Engineer: The target is archaeal ribonuclease P protein component 4: MAEKGGIRQIVYERIGILLSLSAAALRKGNEKRAKRYVFLARKLSTRYNCRLSPLERSKFCKGCGLPLVPGINAKVRLRKKAKAVEYICSCGRIVKMKYGKK

The starting design is a 71-residue minibinder: QHLLSVRELKRLVRMGRRAFENGEYETARSILSTALKEIEKKILVSDHEDLPDVIEEANDIFLAVNVPMAQ

How does it sit?

Analyst: Every structure and outcome here is computed, not measured. The binder's second and third helices lie against a helical, positively charged face of the target. Binder Glu40, Asp53, Glu56 and Asp60 form salt bridges with target Arg14, Arg36, Lys43 and Arg47. Binder Ile43 and Leu44 cover target Leu21, while binder Leu63 nestles among target Ile10, Val11, Arg14, Leu44 and Tyr48. The connecting loop hydrogen-bonds to target Arg33 through its backbone.

Engineer: Taking the best design so far as the parent each time, could L36Y weaken the interaction?

Analyst: Yes, it likely weakens it greatly. Binder Leu36, in helix 2, rests against target Arg14, and the mutant has no reliable pose. A tyrosine ring may be too bulky there.

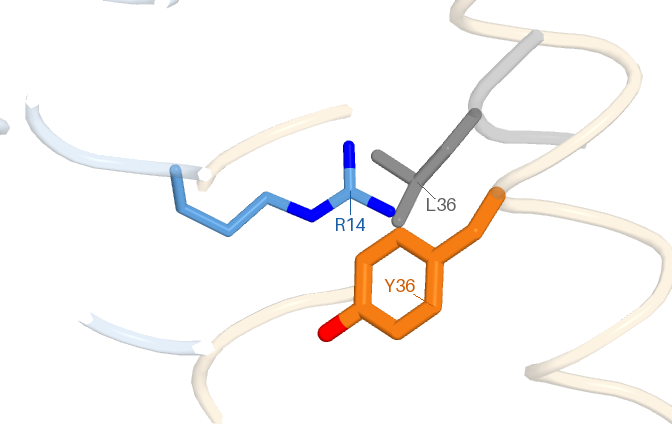
L36Y beside target Arg14, with the old side chain gray, the new one orange and target residues blue. These views use one predicted model apiece and draw its polar contacts as dashes; a bond that most other predictions lack is treated as absent in the text.

Engineer: L36D+L63F would impair predicted recognition. True?

Analyst: True, severely in the model. Both edits replace interface leucines, one with a charge and one with a ring, and no dependable pose emerges. Either could be responsible.

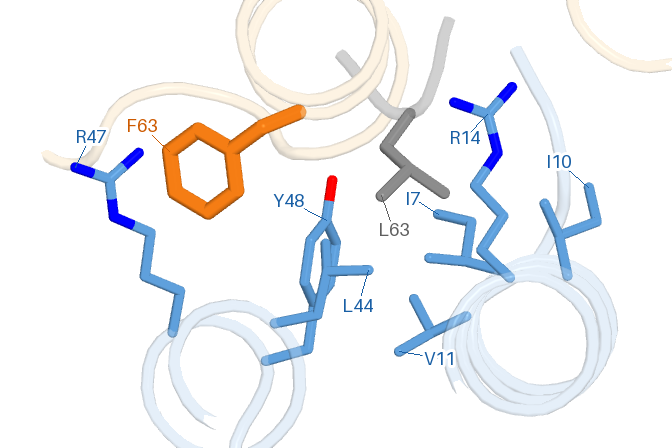
L63F among target Ile10, Val11, Arg14, Leu44 and Tyr48.

Engineer: Could L44Y+E49N give a tighter hold?

Analyst: No, a looser hold is predicted. Binder Tyr44 keeps leucine's packing on target Leu21 and its backbone bond to target Lys28. Loop position 49 only grazes target Arg33 either way, so the contacts don't explain the loss.

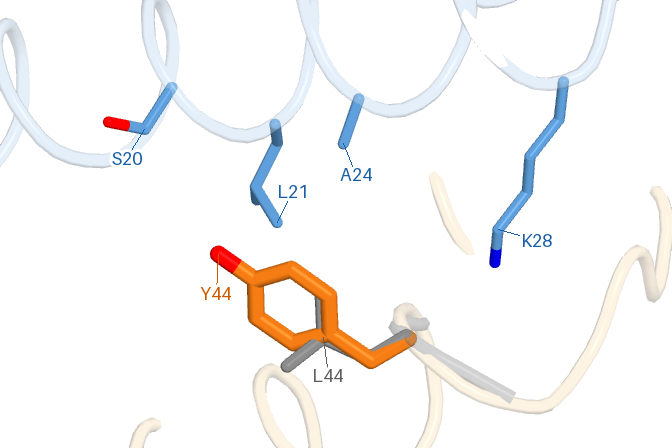
L44Y near target Leu21, Ala24 and Lys28.

Engineer: Does S46G give the target a stronger partner?

Analyst: No, a far weaker one is expected. Binder Ser46 makes a backbone bond to target Arg33. Glycine could too, but its flexibility may unsettle the loop, and the pose becomes uncertain.

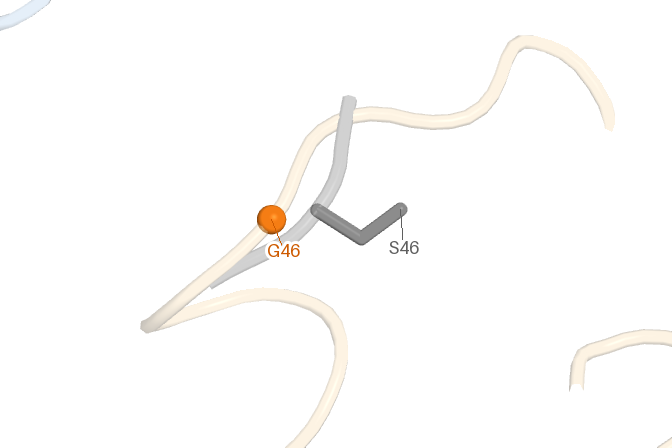
S46G, with no target residue close enough to draw.

Engineer: Could E56K weaken the interaction?

Analyst: Yes, the predicted drop is large. Binder Glu56, in helix 3, pairs with target Arg36 and Lys43 and leans on target Leu40. Lysine probably turns attraction into repulsion, and no trustworthy pose remains.

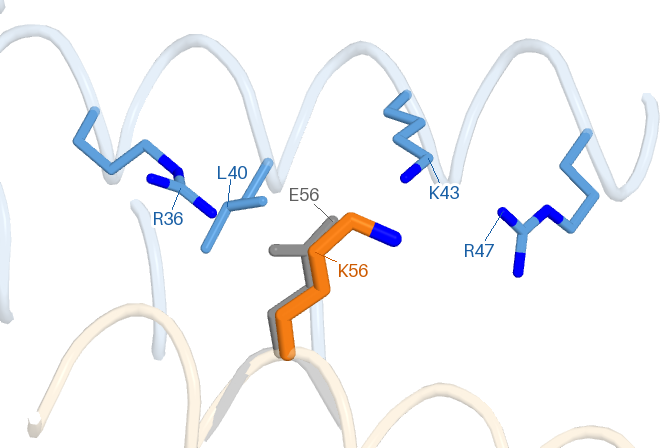
E56K laid onto the parent's pose, near target Arg36, Leu40, Lys43 and Arg47.

Engineer: Would I43A impair recognition?

Analyst: No, predicted recognition improves, making this the parent. Binder Ala43 still touches target Leu21 but gives up target Tyr37. Binder Val45 gains a backbone bond to target Lys28, binder Ser46 loses its bond, and binder Leu63 trades target Leu44 for Ile7. Those exchanges offer no clear explanation.

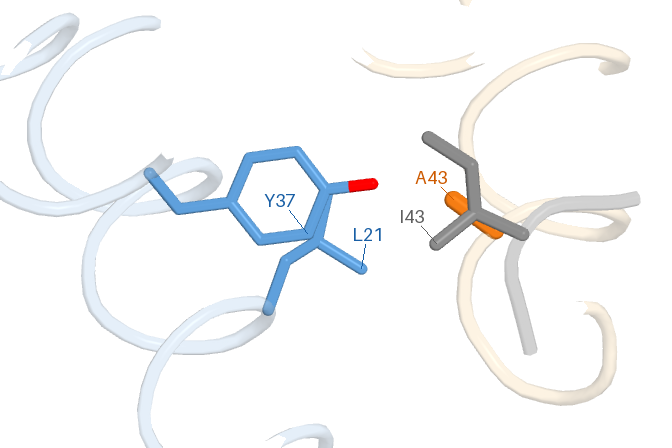
I43A beside target Leu21 and Tyr37.

Engineer: Could V54L tighten the hold?

Analyst: No, the modelled hold loosens. Neither residue at this helix 3 position steadily touches the target, so the cause may lie within the binder.

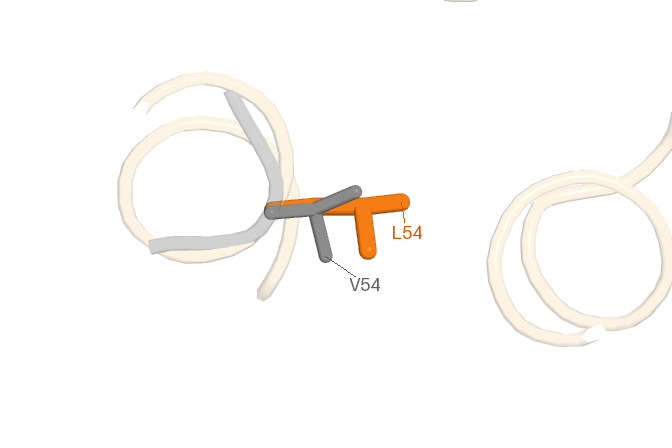
V54L, with no target residue within drawing range.

Engineer: Does P68K make a stronger partner?

Analyst: Yes, a stronger one is predicted, and it becomes the parent. Neither residue makes lasting target contact, and the recent contacts of binder Val45 and Leu63 with target Lys28 and Ile7 disappear. Removing proline may steady the end of helix 3.

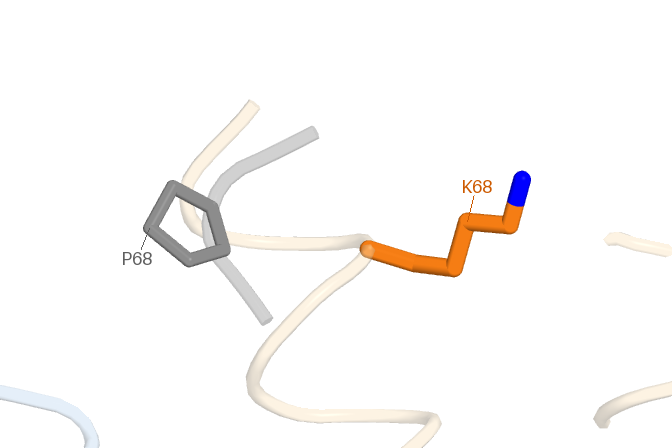
P68K, with the old binder laid onto the new pose and no target residue close enough to draw.

Engineer: Could H48N weaken the interaction?

Analyst: Unlikely; it should stay similar, so the parent stands. Binder position 48 holds target Arg33 through its backbone, which asparagine also supplies. Binder Ser46 regains its bond too.

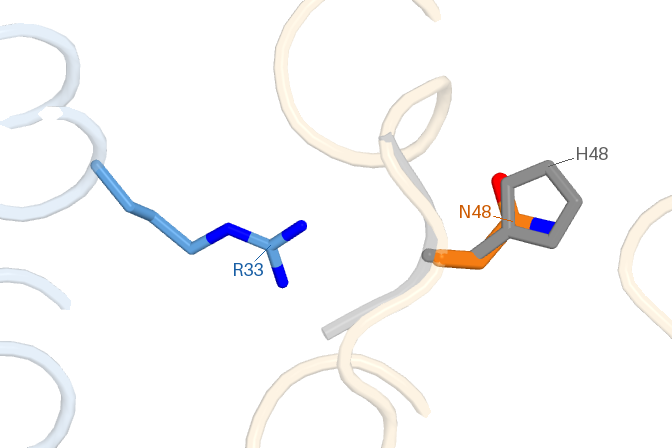
H48N beside target Arg33.

Engineer: A64G would impair predicted recognition. True?

Analyst: Not true; it stays steady in the model, and the edit is left behind. Both residues merely brush target Tyr48 from helix 3, so the methyl group seems dispensable.

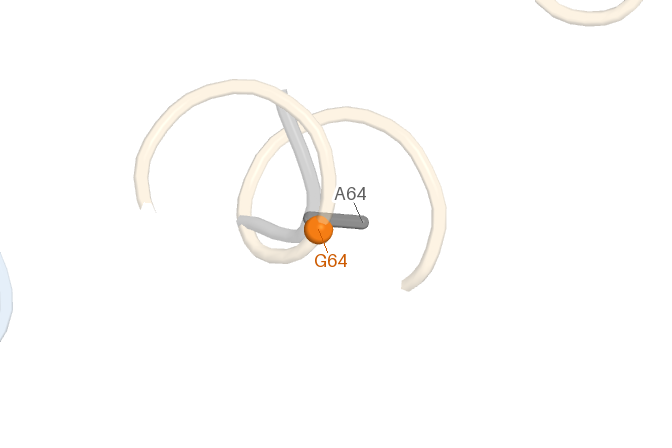
A64G, with no target residue near enough to show.

Engineer: Could L9I+A43I give a tighter hold?

Analyst: Yes, a tighter hold is predicted, and both edits carry forward. Restored binder Ile43 reaches target Tyr37 as well as Leu21, and binder Ser46 bonds to target Arg33 again. Position 9, in helix 1, has no steady target contact. Neither edit earns sole credit, especially as alanine at 43 was favored earlier.

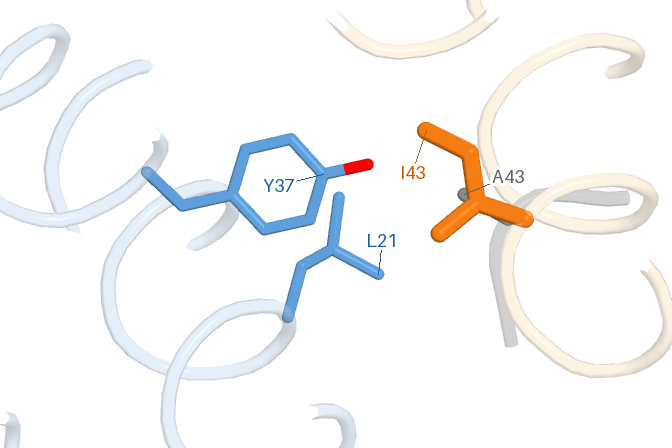
A43I beside target Leu21 and Tyr37.

Engineer: Does P52R give the target a stronger partner?

Analyst: No, a much weaker one is expected. Binder Pro52, early in helix 3, fits against target Arg33, Arg36 and Tyr37. Arginine only skims target Lys32, Arg36 and Leu40, and binder Ile55 leaves target Leu18. A long positive side chain probably suits this basic patch poorly, despite a new salt bridge from binder Asp47 to target Arg33.

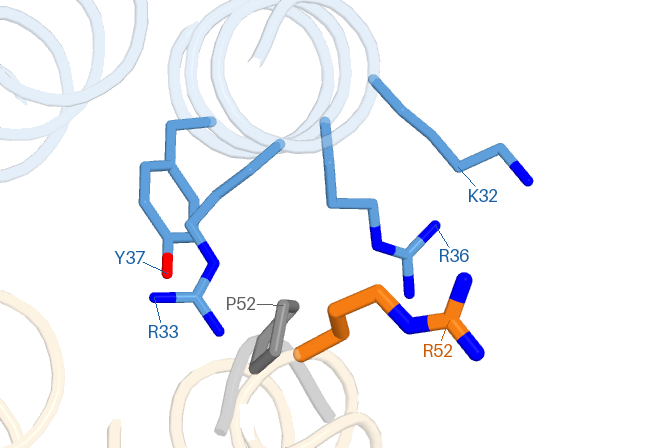
P52R near target Lys32, Arg33, Arg36 and Tyr37.

Engineer: Could L63F alone weaken the interaction?

Analyst: Yes, it likely weakens it sharply. Binder Phe63 gives up target Ile10, Val11 and Leu44, lying against target Arg47 and Tyr48 instead. The pose shifts, and binder Leu44 loses target Leu21 and Lys28. The ring apparently cannot fit where leucine does.

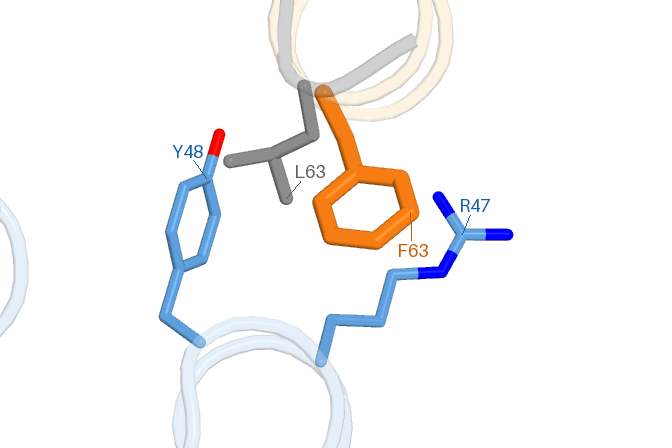
L63F near target Arg47 and Tyr48, with the old binder laid onto the new pose.

Engineer: Would V45Y+E56Y impair recognition?

Analyst: Yes, predicted recognition suffers. Binder Tyr56 lies on target Leu40, Lys43 and Leu44 but loses both salt bridges, while position 45 still just grazes target Lys28. Binder Asp60 gains bonds to target Tyr48, but binder Leu36 and Glu40 release target Arg14.

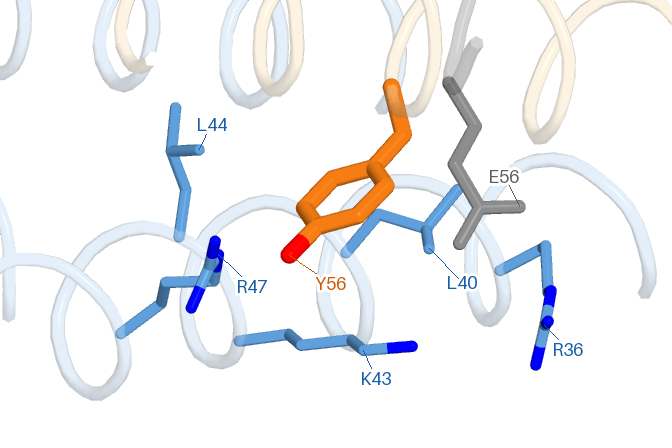
E56Y among target Arg36, Leu40, Lys43, Leu44 and Arg47.

Engineer: Could E56Y alone tighten the hold?

Analyst: No, the computed hold is far looser. The same salt bridges and target Arg14 contacts vanish, suggesting that packing cannot replace the negative charge. Binder Tyr45 seems to soften the loss in the previous mutant, though its own contact doesn't show how.

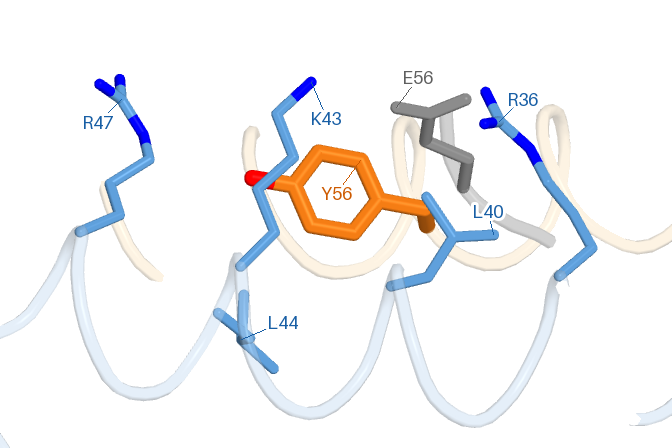
E56Y near target Arg36, Leu40, Lys43, Leu44 and Arg47.

Engineer: Does P52Y make a stronger partner?

Analyst: No, a far weaker one is predicted. Binder Tyr52 keeps target Arg36 and Tyr37 but misses target Arg33, which binder Ser46 also releases. Since arginine fails too, proline's compact, rigid shape probably matters.

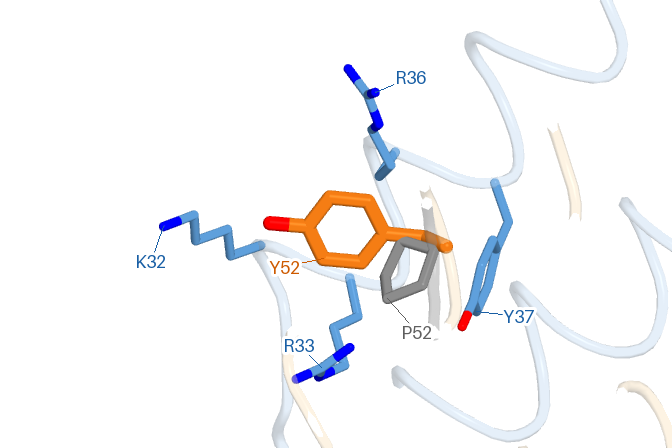
P52Y near target Lys32, Arg33, Arg36 and Tyr37.

Engineer: Could H48D+A64S weaken the interaction?

Analyst: Unlikely; it should stay similar, leaving the parent unchanged. Binder Asp48 preserves the backbone bond to target Arg33, and binder Ser64 only brushes target Tyr48. Both positions again look tolerant.

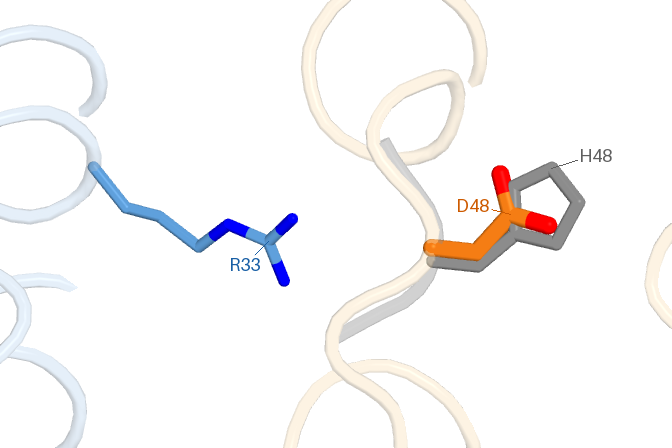
H48D beside target Arg33.

Engineer: S46D+E49Q would impair predicted recognition. True?

Analyst: Not true; modelled recognition holds level, and the parent stays. Binder Asp46 loses the bond to target Arg33, and binder Gln49 remains marginal. Binder Asp47 may compensate, gaining a salt bridge to target Arg33 and a hydrogen bond to target Tyr37.

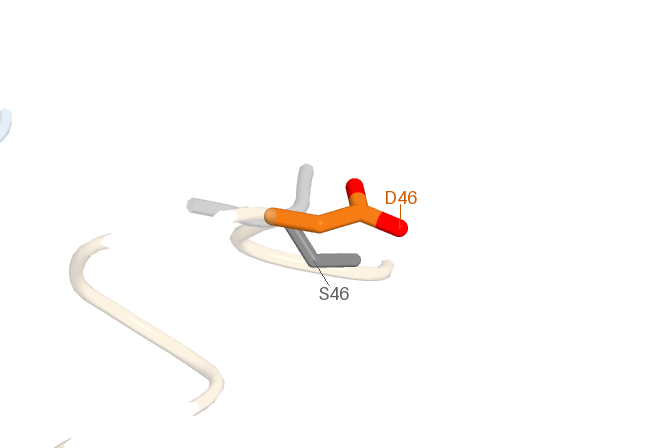
S46D, with no target residue close enough to draw.

Engineer: Could L51Q give a tighter hold?

Analyst: No, a much looser one is predicted. Binder Leu51 only grazes target Arg33, and glutamine only grazes target Tyr37. Yet binder Ile43, Leu44 and Ser46 lose contacts with target Tyr37, Lys28 and Arg33, respectively. Leucine may brace the loop and neighboring helix.

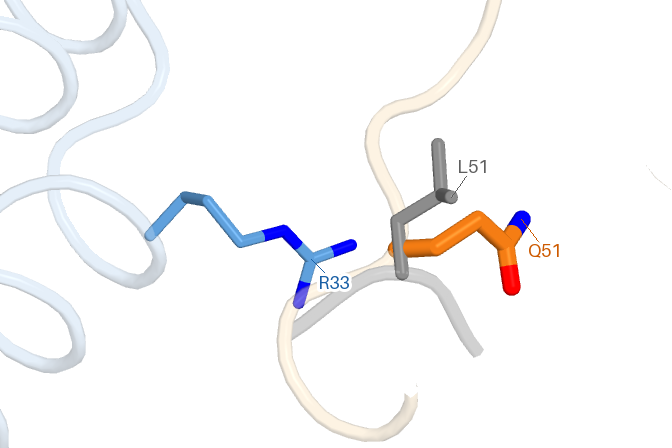
L51Q near target Arg33.

Engineer: Which design comes out best?

Analyst: The start with L9I+P68K, predicted to bind far better, although neither position steadily touches the target: QHLLSVREIKRLVRMGRRAFENGEYETARSILSTALKEIEKKILVSDHEDLPDVIEEANDIFLAVNVKMAQ

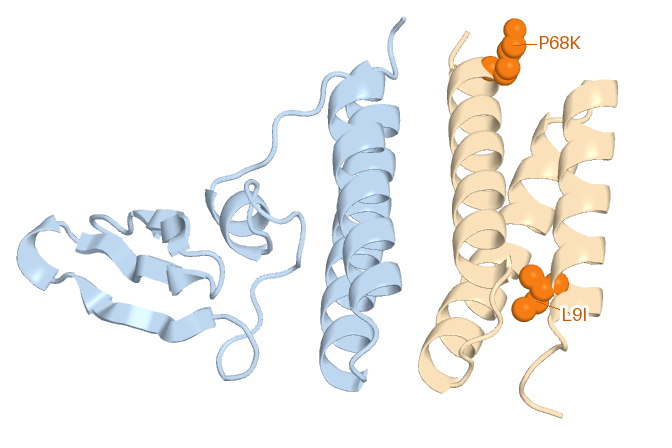
The final complex, with the target pale blue, the binder pale orange and side chains that differ from the start as orange spheres.

Engineer: What does this target want from a binder?

Analyst: The predictions favor acidic side chains facing its basic ones, most clearly binder Glu56 between target Arg36 and Lys43. Binder Glu40, Asp53 and Asp60 also form salt bridges, though no mutant tests them.

They favor aliphatic packing from binder Leu63 at the target's Ile10 and Val11 patch, binder Leu36 on target Arg14, and binder Ile43 and Leu44 on target Leu21, although alanine can serve at 43. Around target Arg33, they favor compact binder Pro52, hydrophobic binder Leu51 and a loop offering backbone bonds. Binder positions 48 and 64 tolerate change.

They disfavor aromatic rings at binder positions 36, 52, 56 and 63, positive charge at 52 and 56, glycine at 46, glutamine at 51 and, away from the interface, leucine at 54 and proline at 68.